The target was a DUF7691 domain-containing protein from Nocardia, possibly a single domain of it.

Target sequence: MFGPLDGLLRERGSALTGRDVLRQLLCGEAQQVDLGACYGYALHLLCEYGGCALSGWAVRAGWSDAVRDGLAAVGVDFDPMLLVGSGAPVELPPYDGPPRIGSLTRGEISALSNEFAGLRSARLRDRQIAEAVDELLDWLQICLDRDLDLMCFLL

Starting minibinder sequence: MRIAVFDINLDDDDDDDDFDDLPYAGLSLPSLRRRVKTRDDFETLIEKIKKVIKRNRERNRRWRARR

In silico complex, binder last:
């Protein structure tokens, strides 16, 4: 049972099943050019299998602007949507909409952690922003401690 | 909406085949593609994915209930 992947395939009227999409992705078979989002959800399933899910962020309208603006007020230039901006680490047919995908390599994680090196989250006045930043810093440190990369999906 | 975040191994030069026993070992997507060569390999992997998804749903439900 592949939940959202099966649902999206049904909405698109595809004869493919979620198993077919996973096989195409996993085995390097030809992918259908109009089903890019389905392959994106299949990558999410593979990350649930092969990765360790971290806390993530609940995202509301205006949330990313608030985080960016709060950080800018203390001198940090960071947009949280950059975490889902780089695309999948494998080539997928292009698509609009969810899931948006991004990843950071270990080197990029180290560089990003350094951008926050002087920040004390207690200096952020909005508690929800401070908690979001604390979660991000925890994820970066977990990846550095475990010598792992970070993969992010906006779902 | 939400941003789901994973620590995971994306480096394709890891060739340790014991991924099934290590919840934090990660999984290289290129290495996984090299390992899935037969239909039986694929069916085995699909069943493992289903178990992990079911387990993760139960864990996430408990975790969110504590918020």

All structures and outcomes described here were computed, with no affinity measurements behind them.

The first design combined the binder swaps Tyr24Ile and Lys48Ala and was predicted to leave binding about unchanged. Loop residue Tyr24 had rested against target Cys52 and Arg146, whereas isoleucine lay beside Tyr49 and Gly50. In the binder's second helix, alanine preserved lysine's contact with target Tyr49. The starting design remained the parent.

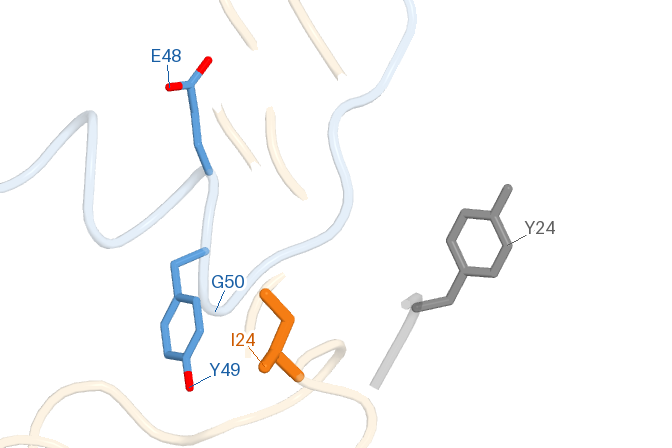
Tyr24Ile beside target Glu48, Tyr49 and Gly50, with the old binder laid onto the new pose (old side chain gray, new orange, target residues blue). Only one of the repeated predictions is pictured each time, with dashes for its possible hydrogen bonds; a bond that most other predictions lack is treated as absent in the text.

Arg33Trp with Phe42Met underperformed in silico and was dropped. In the binder's first helix, Arg33 had hydrogen-bonded to the backbone of target Leu25 and touched Leu26, while Phe42, in the second, had covered target Arg19, Leu22, Arg23 and Leu26. The variant could not be placed reliably, and losing either the polar anchor or the broad aromatic surface might have been responsible.

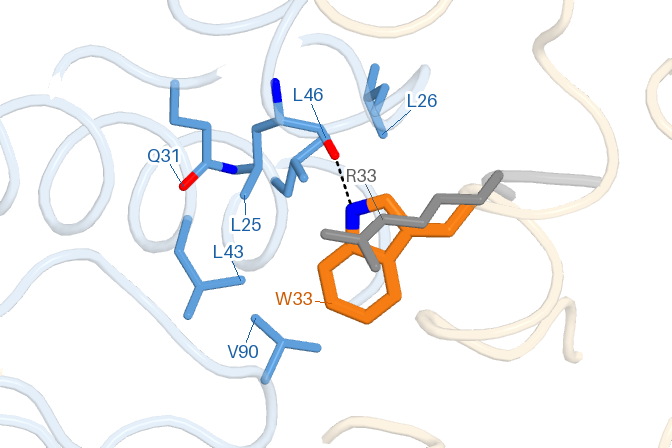
Arg33Trp with target Leu25, Leu26, Leu43, Leu46 and Val90.

Asp20Asn was predicted to be harmless. This binder loop residue had only grazed target Tyr49, and asparagine found no lasting partner, so the charge seemed to matter little. The parent was retained.

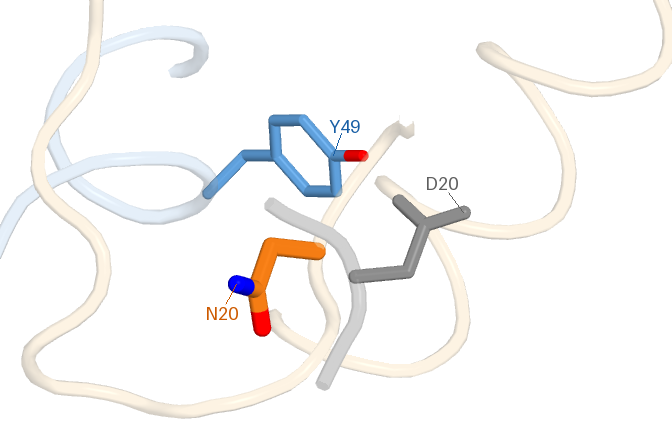
Asp20Asn near target Tyr49.

Pairing Ile46Glu with Lys48Ala made no clear difference in silico, and neither swap was kept. Binder Ile46 had touched target Phe2 and Leu22. Glutamate held on to Phe2 but exchanged Leu22 for a salt bridge with Arg19, perhaps an even trade of hydrophobic for electrostatic contact. Binder Ala48 again met target Tyr49.

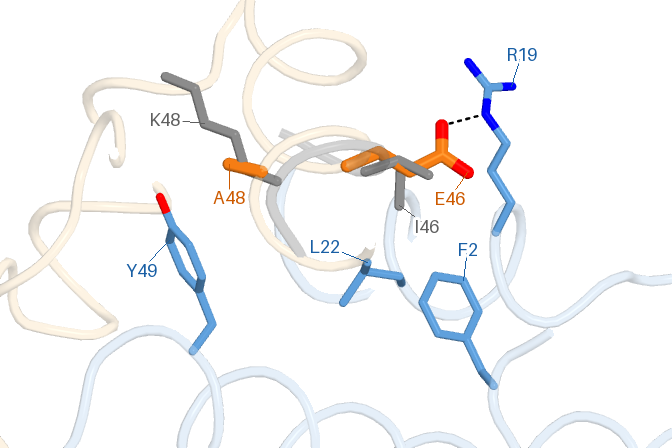
Ile46Glu and Lys48Ala with target Phe2, Arg19, Leu22 and Tyr49.

The swap Ile8Leu was predicted to weaken binding and was discarded. At the end of the binder's strand, Ile8 had fitted against target Cys47, Gly50 and Gly51 while its backbone bonded to Asp149. With leucine, the binding position became uncertain. Because the two residues are the same size, shape was the likely cause: isoleucine branches nearer the backbone, which favors strands.

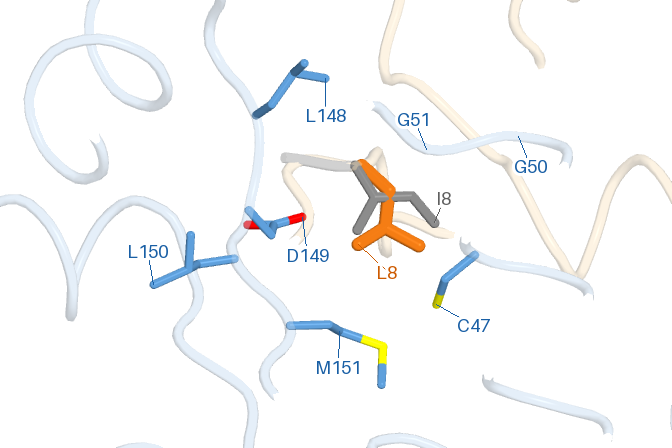
Ile8Leu among target Cys47, Gly50, Gly51 and Asp149.

A design carrying Leu32Gln and Val36Tyr underperformed the parent in silico and was set aside. Binder Leu32 had made a hydrophobic contact with target Leu26, and loop residue Val36 had just reached target Cys27. No dependable arrangement emerged for the variant. A polar amide facing leucine or a bulky ring in the loop could each have been at fault.

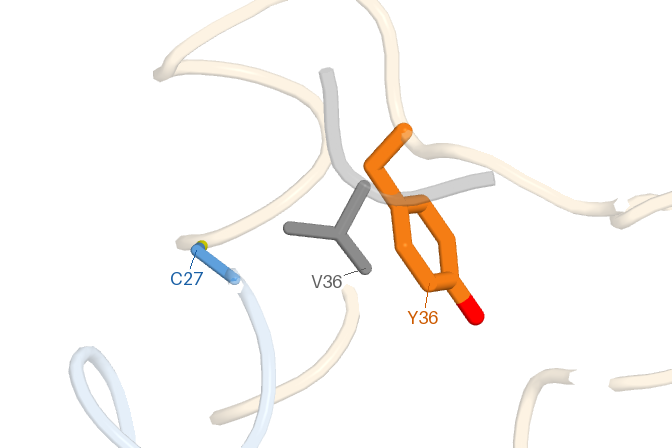
Val36Tyr near target Cys27, with the variant laid onto the earlier design's pose.

Tyr24Phe was predicted to strengthen binding greatly, and this design became the parent. The ring left target Cys52 and Arg146 and only brushed Gly50 and Leu148. The binder's second helix also changed partners, with Ile49 and Lys50 reaching target Met1, and Leu45 and Lys48 leaving target Tyr49. These contacts did not explain so large a gain. Nor was removing the hydroxyl an obvious answer, since the earlier isoleucine design had also lacked it.

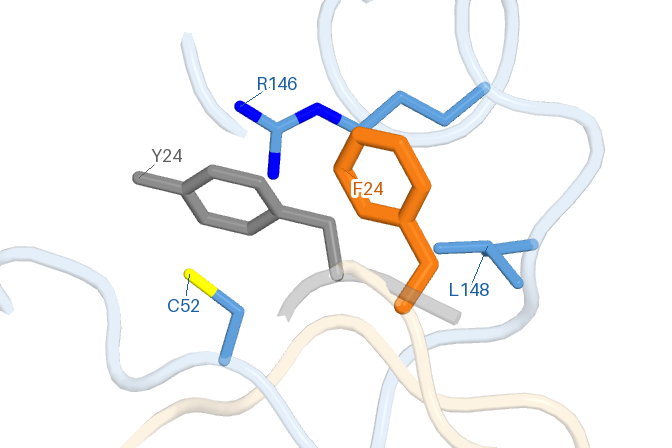
Tyr24Phe with target Cys52, Arg146 and Leu148.

Together, Met1Tyr and Arg33His were predicted to be very harmful, and the parent stood. Binder Met1 had paired its backbone with target Val59 and leaned on Leu154, while Arg33 had bonded to the backbone of target Leu25 and Leu26. The modelled complex became unreliable. Histidine may have been too short to replace arginine, although the rigid terminal tyrosine could also have interfered.

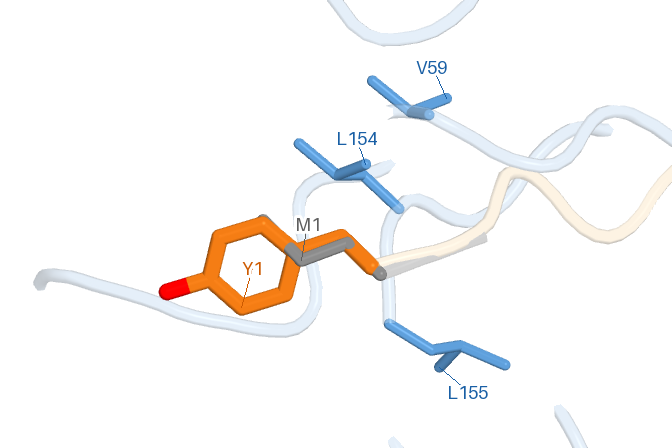
Met1Tyr beside target Val59, Leu154 and Leu155.

Ala4Lys with Arg59Gln underperformed by a wide margin in silico and was not pursued. Binder Ala4 had formed a backbone hydrogen bond with target Phe153, whereas Arg59, in the second helix, had scarcely met target Cys52. The variant had no well-defined placement. A long, charged side chain within the paired strand seemed the likelier problem, but the swaps were not separated.

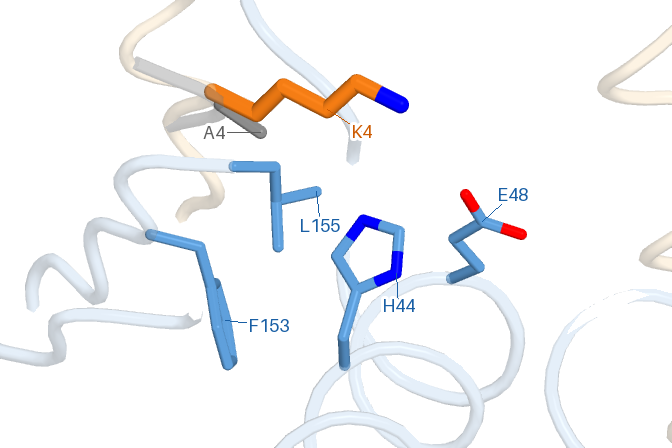
Ala4Lys with target His44, Glu48, Phe153 and Leu155.

On its own, Ala4Thr was predicted to be harmful and was not adopted. Threonine kept the backbone bond to target Phe153 and added a hydrogen bond to His44, but binder Val5 lost target Gly56 and binder Ile49 lost target Met1. The larger side chain may have nudged its surroundings enough, in this parent, to outweigh the new bond.

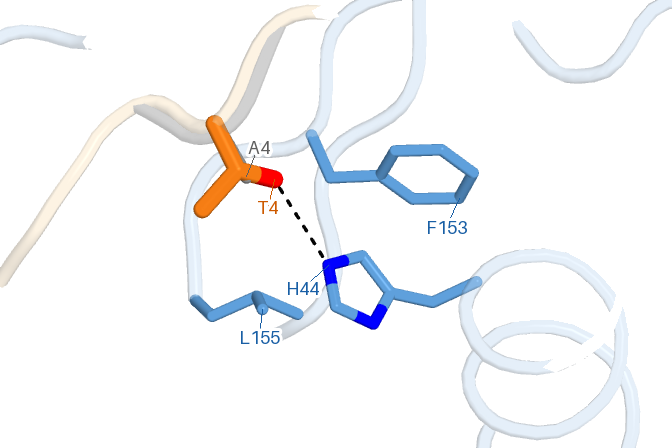
Ala4Thr with target His44, Phe153 and Leu155.

Ile46Val and Ile49Met, both in the binder's second helix, jointly outperformed the parent in silico and were carried forward. Valine kept target Phe2 but gave up Met1 and Leu22. Methionine retained isoleucine's contacts with target Met1 and Tyr49 and extended to Leu22, Leu45 and Leu46. Its flexible chain plausibly filled this hydrophobic patch better, perhaps using room freed by valine, though neither swap was tested alone.

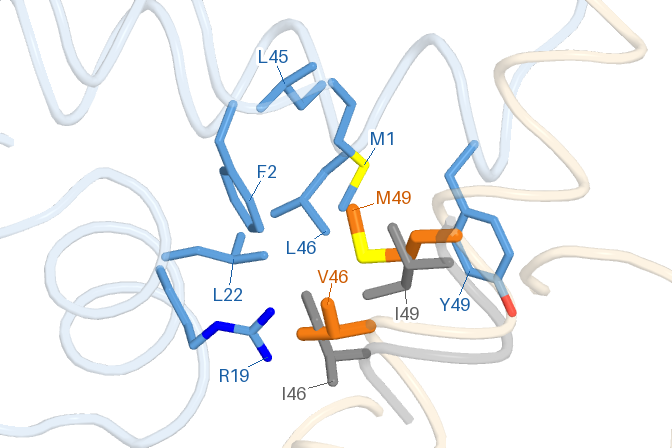
Ile49Met and Ile46Val with target Met1, Phe2, Leu22, Leu45, Leu46 and Tyr49.

The combination of Asn9Tyr and Leu32Trp was predicted to weaken binding sharply and was dropped. Binder Trp32 spread beyond target Leu26 to Leu25, Leu43, Leu46 and Val90. Just past the binder's strand, however, Tyr9 traded asparagine's hydrogen bond to target Arg106 for contact with Leu148, and binder Leu10 lost its backbone bond to target Asp149. Either bulky ring might have disturbed the strand, at a cost the added hydrophobic contact did not repay.

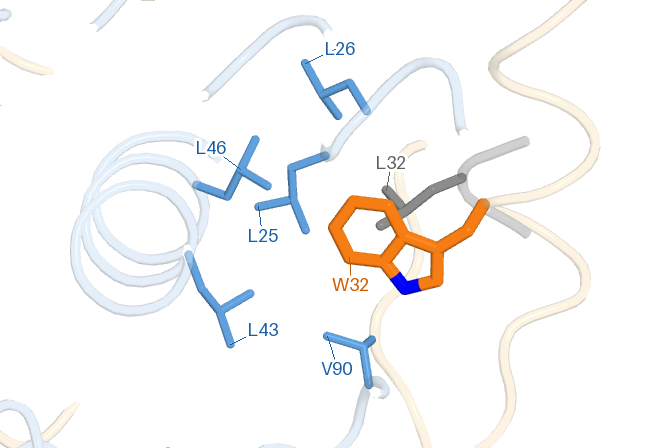
Leu32Trp with target Leu25, Leu26, Leu43, Leu46 and Val90, with the old binder laid onto the new pose.

Asp7Ala with Asn60His was predicted to be helpful, giving a new parent. In the binder's strand, alanine kept the backbone pairing with target Cys52 and the contacts with Leu54 and Leu148, but gave up aspartate's side-chain bond to Cys52 and its salt bridge with Arg146. In the second helix, Asn60 had hardly reached target Ala53, whereas histidine settled against it and bonded to the Leu54 backbone. The gain could have come from that new contact, from removing a charge beside two leucines, or from both.

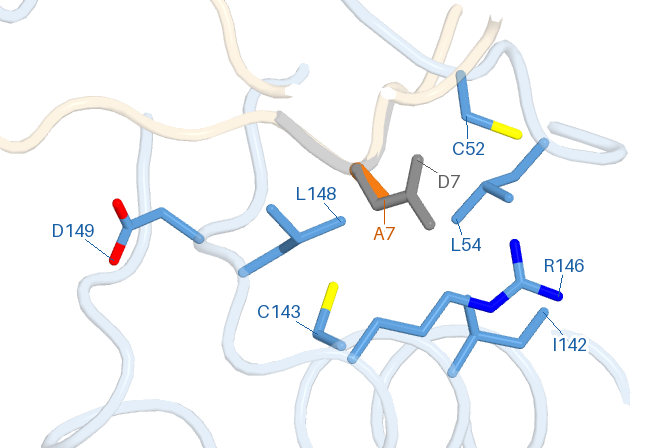
Asp7Ala with target Cys52, Leu54, Arg146 and Leu148.

Ile3Leu was neutral in silico and was not kept. This binder strand position retained its backbone bond to target Trp57 and its contacts with Trp57 and Leu154, while exchanging Val59 for Trp139. The hydrophobic site apparently had room for either isomer, unlike the one around binder Ile8.

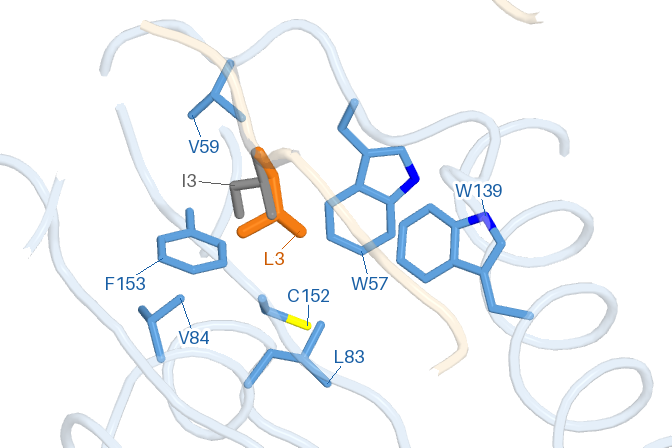
Ile3Leu among target Trp57, Val59, Val84 and Trp139.

Arg2Ser with Asp17Glu was predicted to be harmless, leaving the parent in place. Binder position 2 held target Leu155 through a backbone hydrogen bond, which serine formed as arginine had. Neither acidic residue at loop position 17 engaged the target consistently.

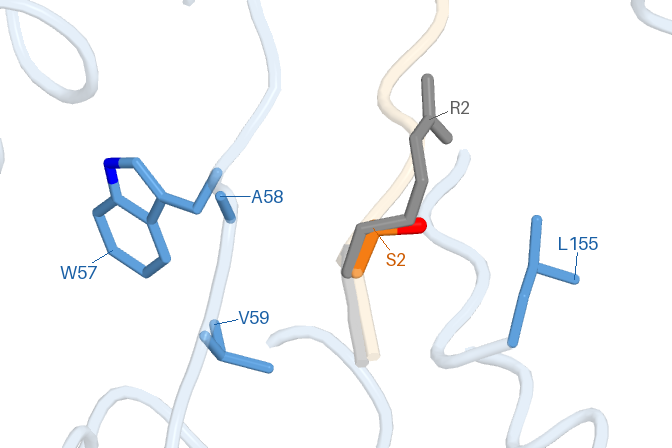
Arg2Ser with target Trp57, Ala58, Val59 and Leu155.

Combining Arg2Ser with Ile3Leu left predicted binding much as it was, and the parent was unchanged. The backbone bonds to target Leu155 and Trp57 persisted, and leucine again reached Trp139 instead of Val59. With the strand pairing intact, these side-chain differences appeared to count for little.

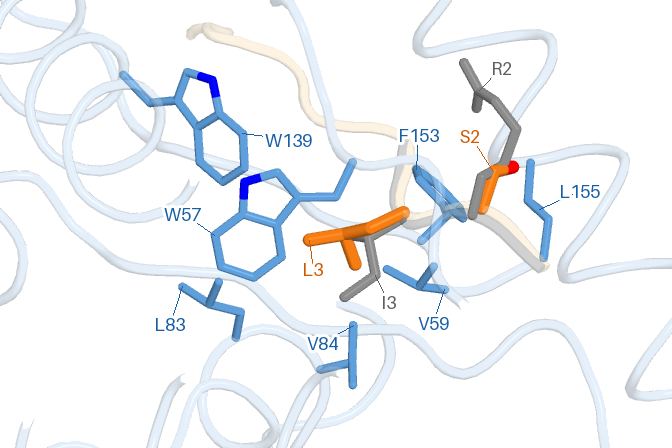
Ile3Leu and Arg2Ser with target Trp57, Val59, Trp139 and Leu155.

Ala4Thr with Asp41Ala performed about as well as the parent in silico and was not carried forward. Threonine again bonded to target His44 and kept the pairing with Phe153, while neither residue at binder position 41, in the second helix, had a regular target partner. Threonine's earlier penalty may have depended on the parent or been offset by Asp41Ala; the contacts did not settle this.

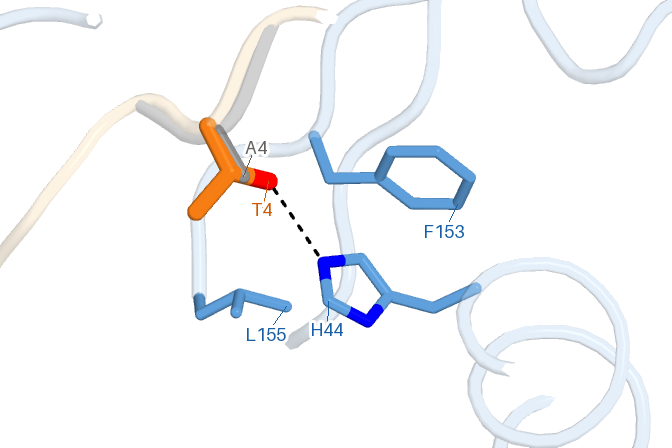
Ala4Thr beside target His44, Phe153 and Leu155.

Arg2Ser with Lys48Glu was predicted to strengthen binding, and both swaps were kept. Serine preserved the backbone bond to target Leu155. Binder Glu48 lay against target Tyr49, as lysine had, but also hydrogen-bonded to it, and the backbone of binder Phe24 and Ala25 gained bonds to the same tyrosine. Since designs with Arg2Ser had previously been neutral, glutamate was the likelier contributor, perhaps by organizing polar contacts around Tyr49, although it was never tested alone.

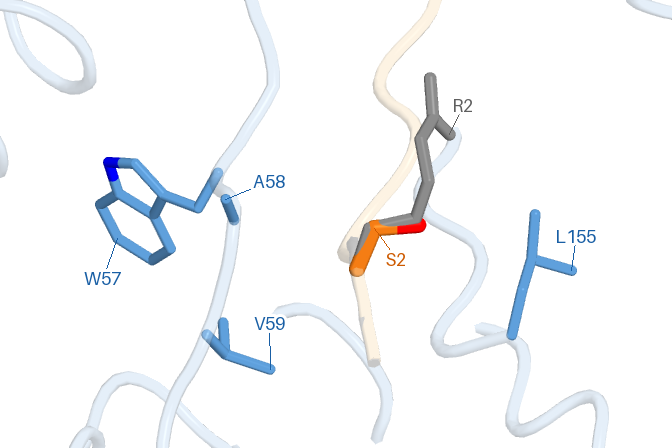
Arg2Ser beside target Trp57, Ala58, Val59 and Leu155.

That design was the best overall. It carried Arg2Ser, Asp7Ala, Tyr24Phe, Ile46Val, Lys48Glu, Ile49Met and Asn60His, had a confidently modelled interface, and far outperformed the starting design in silico.

Final sequence: MSIAVFAINLDDDDDDDDFDDLPFAGLSLPSLRRRVKTRDDFETLVEEMKKVIKRNRERHRRWRARR

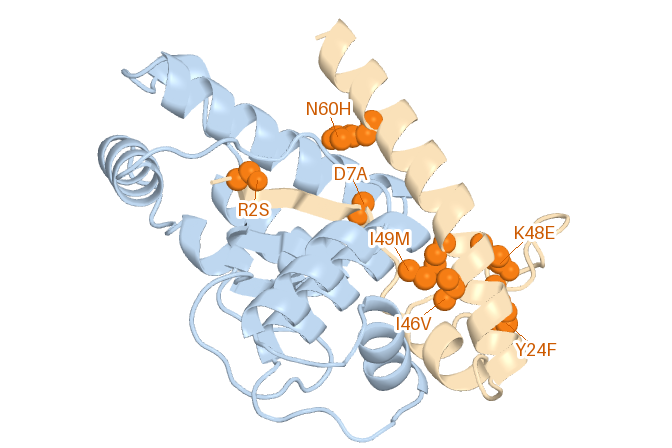
The final complex, with the target pale blue, the binder pale orange and side chains that differ from the start as orange spheres.

Taken together, the predictions favored a binder whose first eight residues formed a strand bonded, backbone to backbone, to target Cys52–Val59 on one side and Asp149–Leu155 on the other. Hydrophobic side chains lined this strand: isoleucine or leucine at position 3, Val5 toward target Trp139, Phe6 against target His44 and Phe153, and isoleucine in preference to leucine at position 8. Alanine was the safest choice at position 4 and served well at 7, where the salt bridge proved dispensable. Position 2 accepted arginine or serine.

The predictions also favored hydrophobic cover for the target's helices, with binder Leu32, Phe42 and Leu45 over target Leu26, and a flexible Met49, beside a small Val46, reaching target Leu22, Leu45 and Leu46. Preferred polar partners were binder Arg33 for the target Leu25 backbone and binder Glu48 for target Tyr49, with binder His60 near target Ala53 and Leu54. Phenylalanine at loop position 24 gave the largest predicted gain, for reasons that remained unclear.

The changes to avoid were lysine at binder position 4, large rings at 1, 9, 32 or 36, a polar residue at 32, and replacement of Arg33 or Phe42, although each was seen only alongside another swap. Throughout, added contacts did not ensure better predicted binding, and preserving the strand pairing appeared to come first.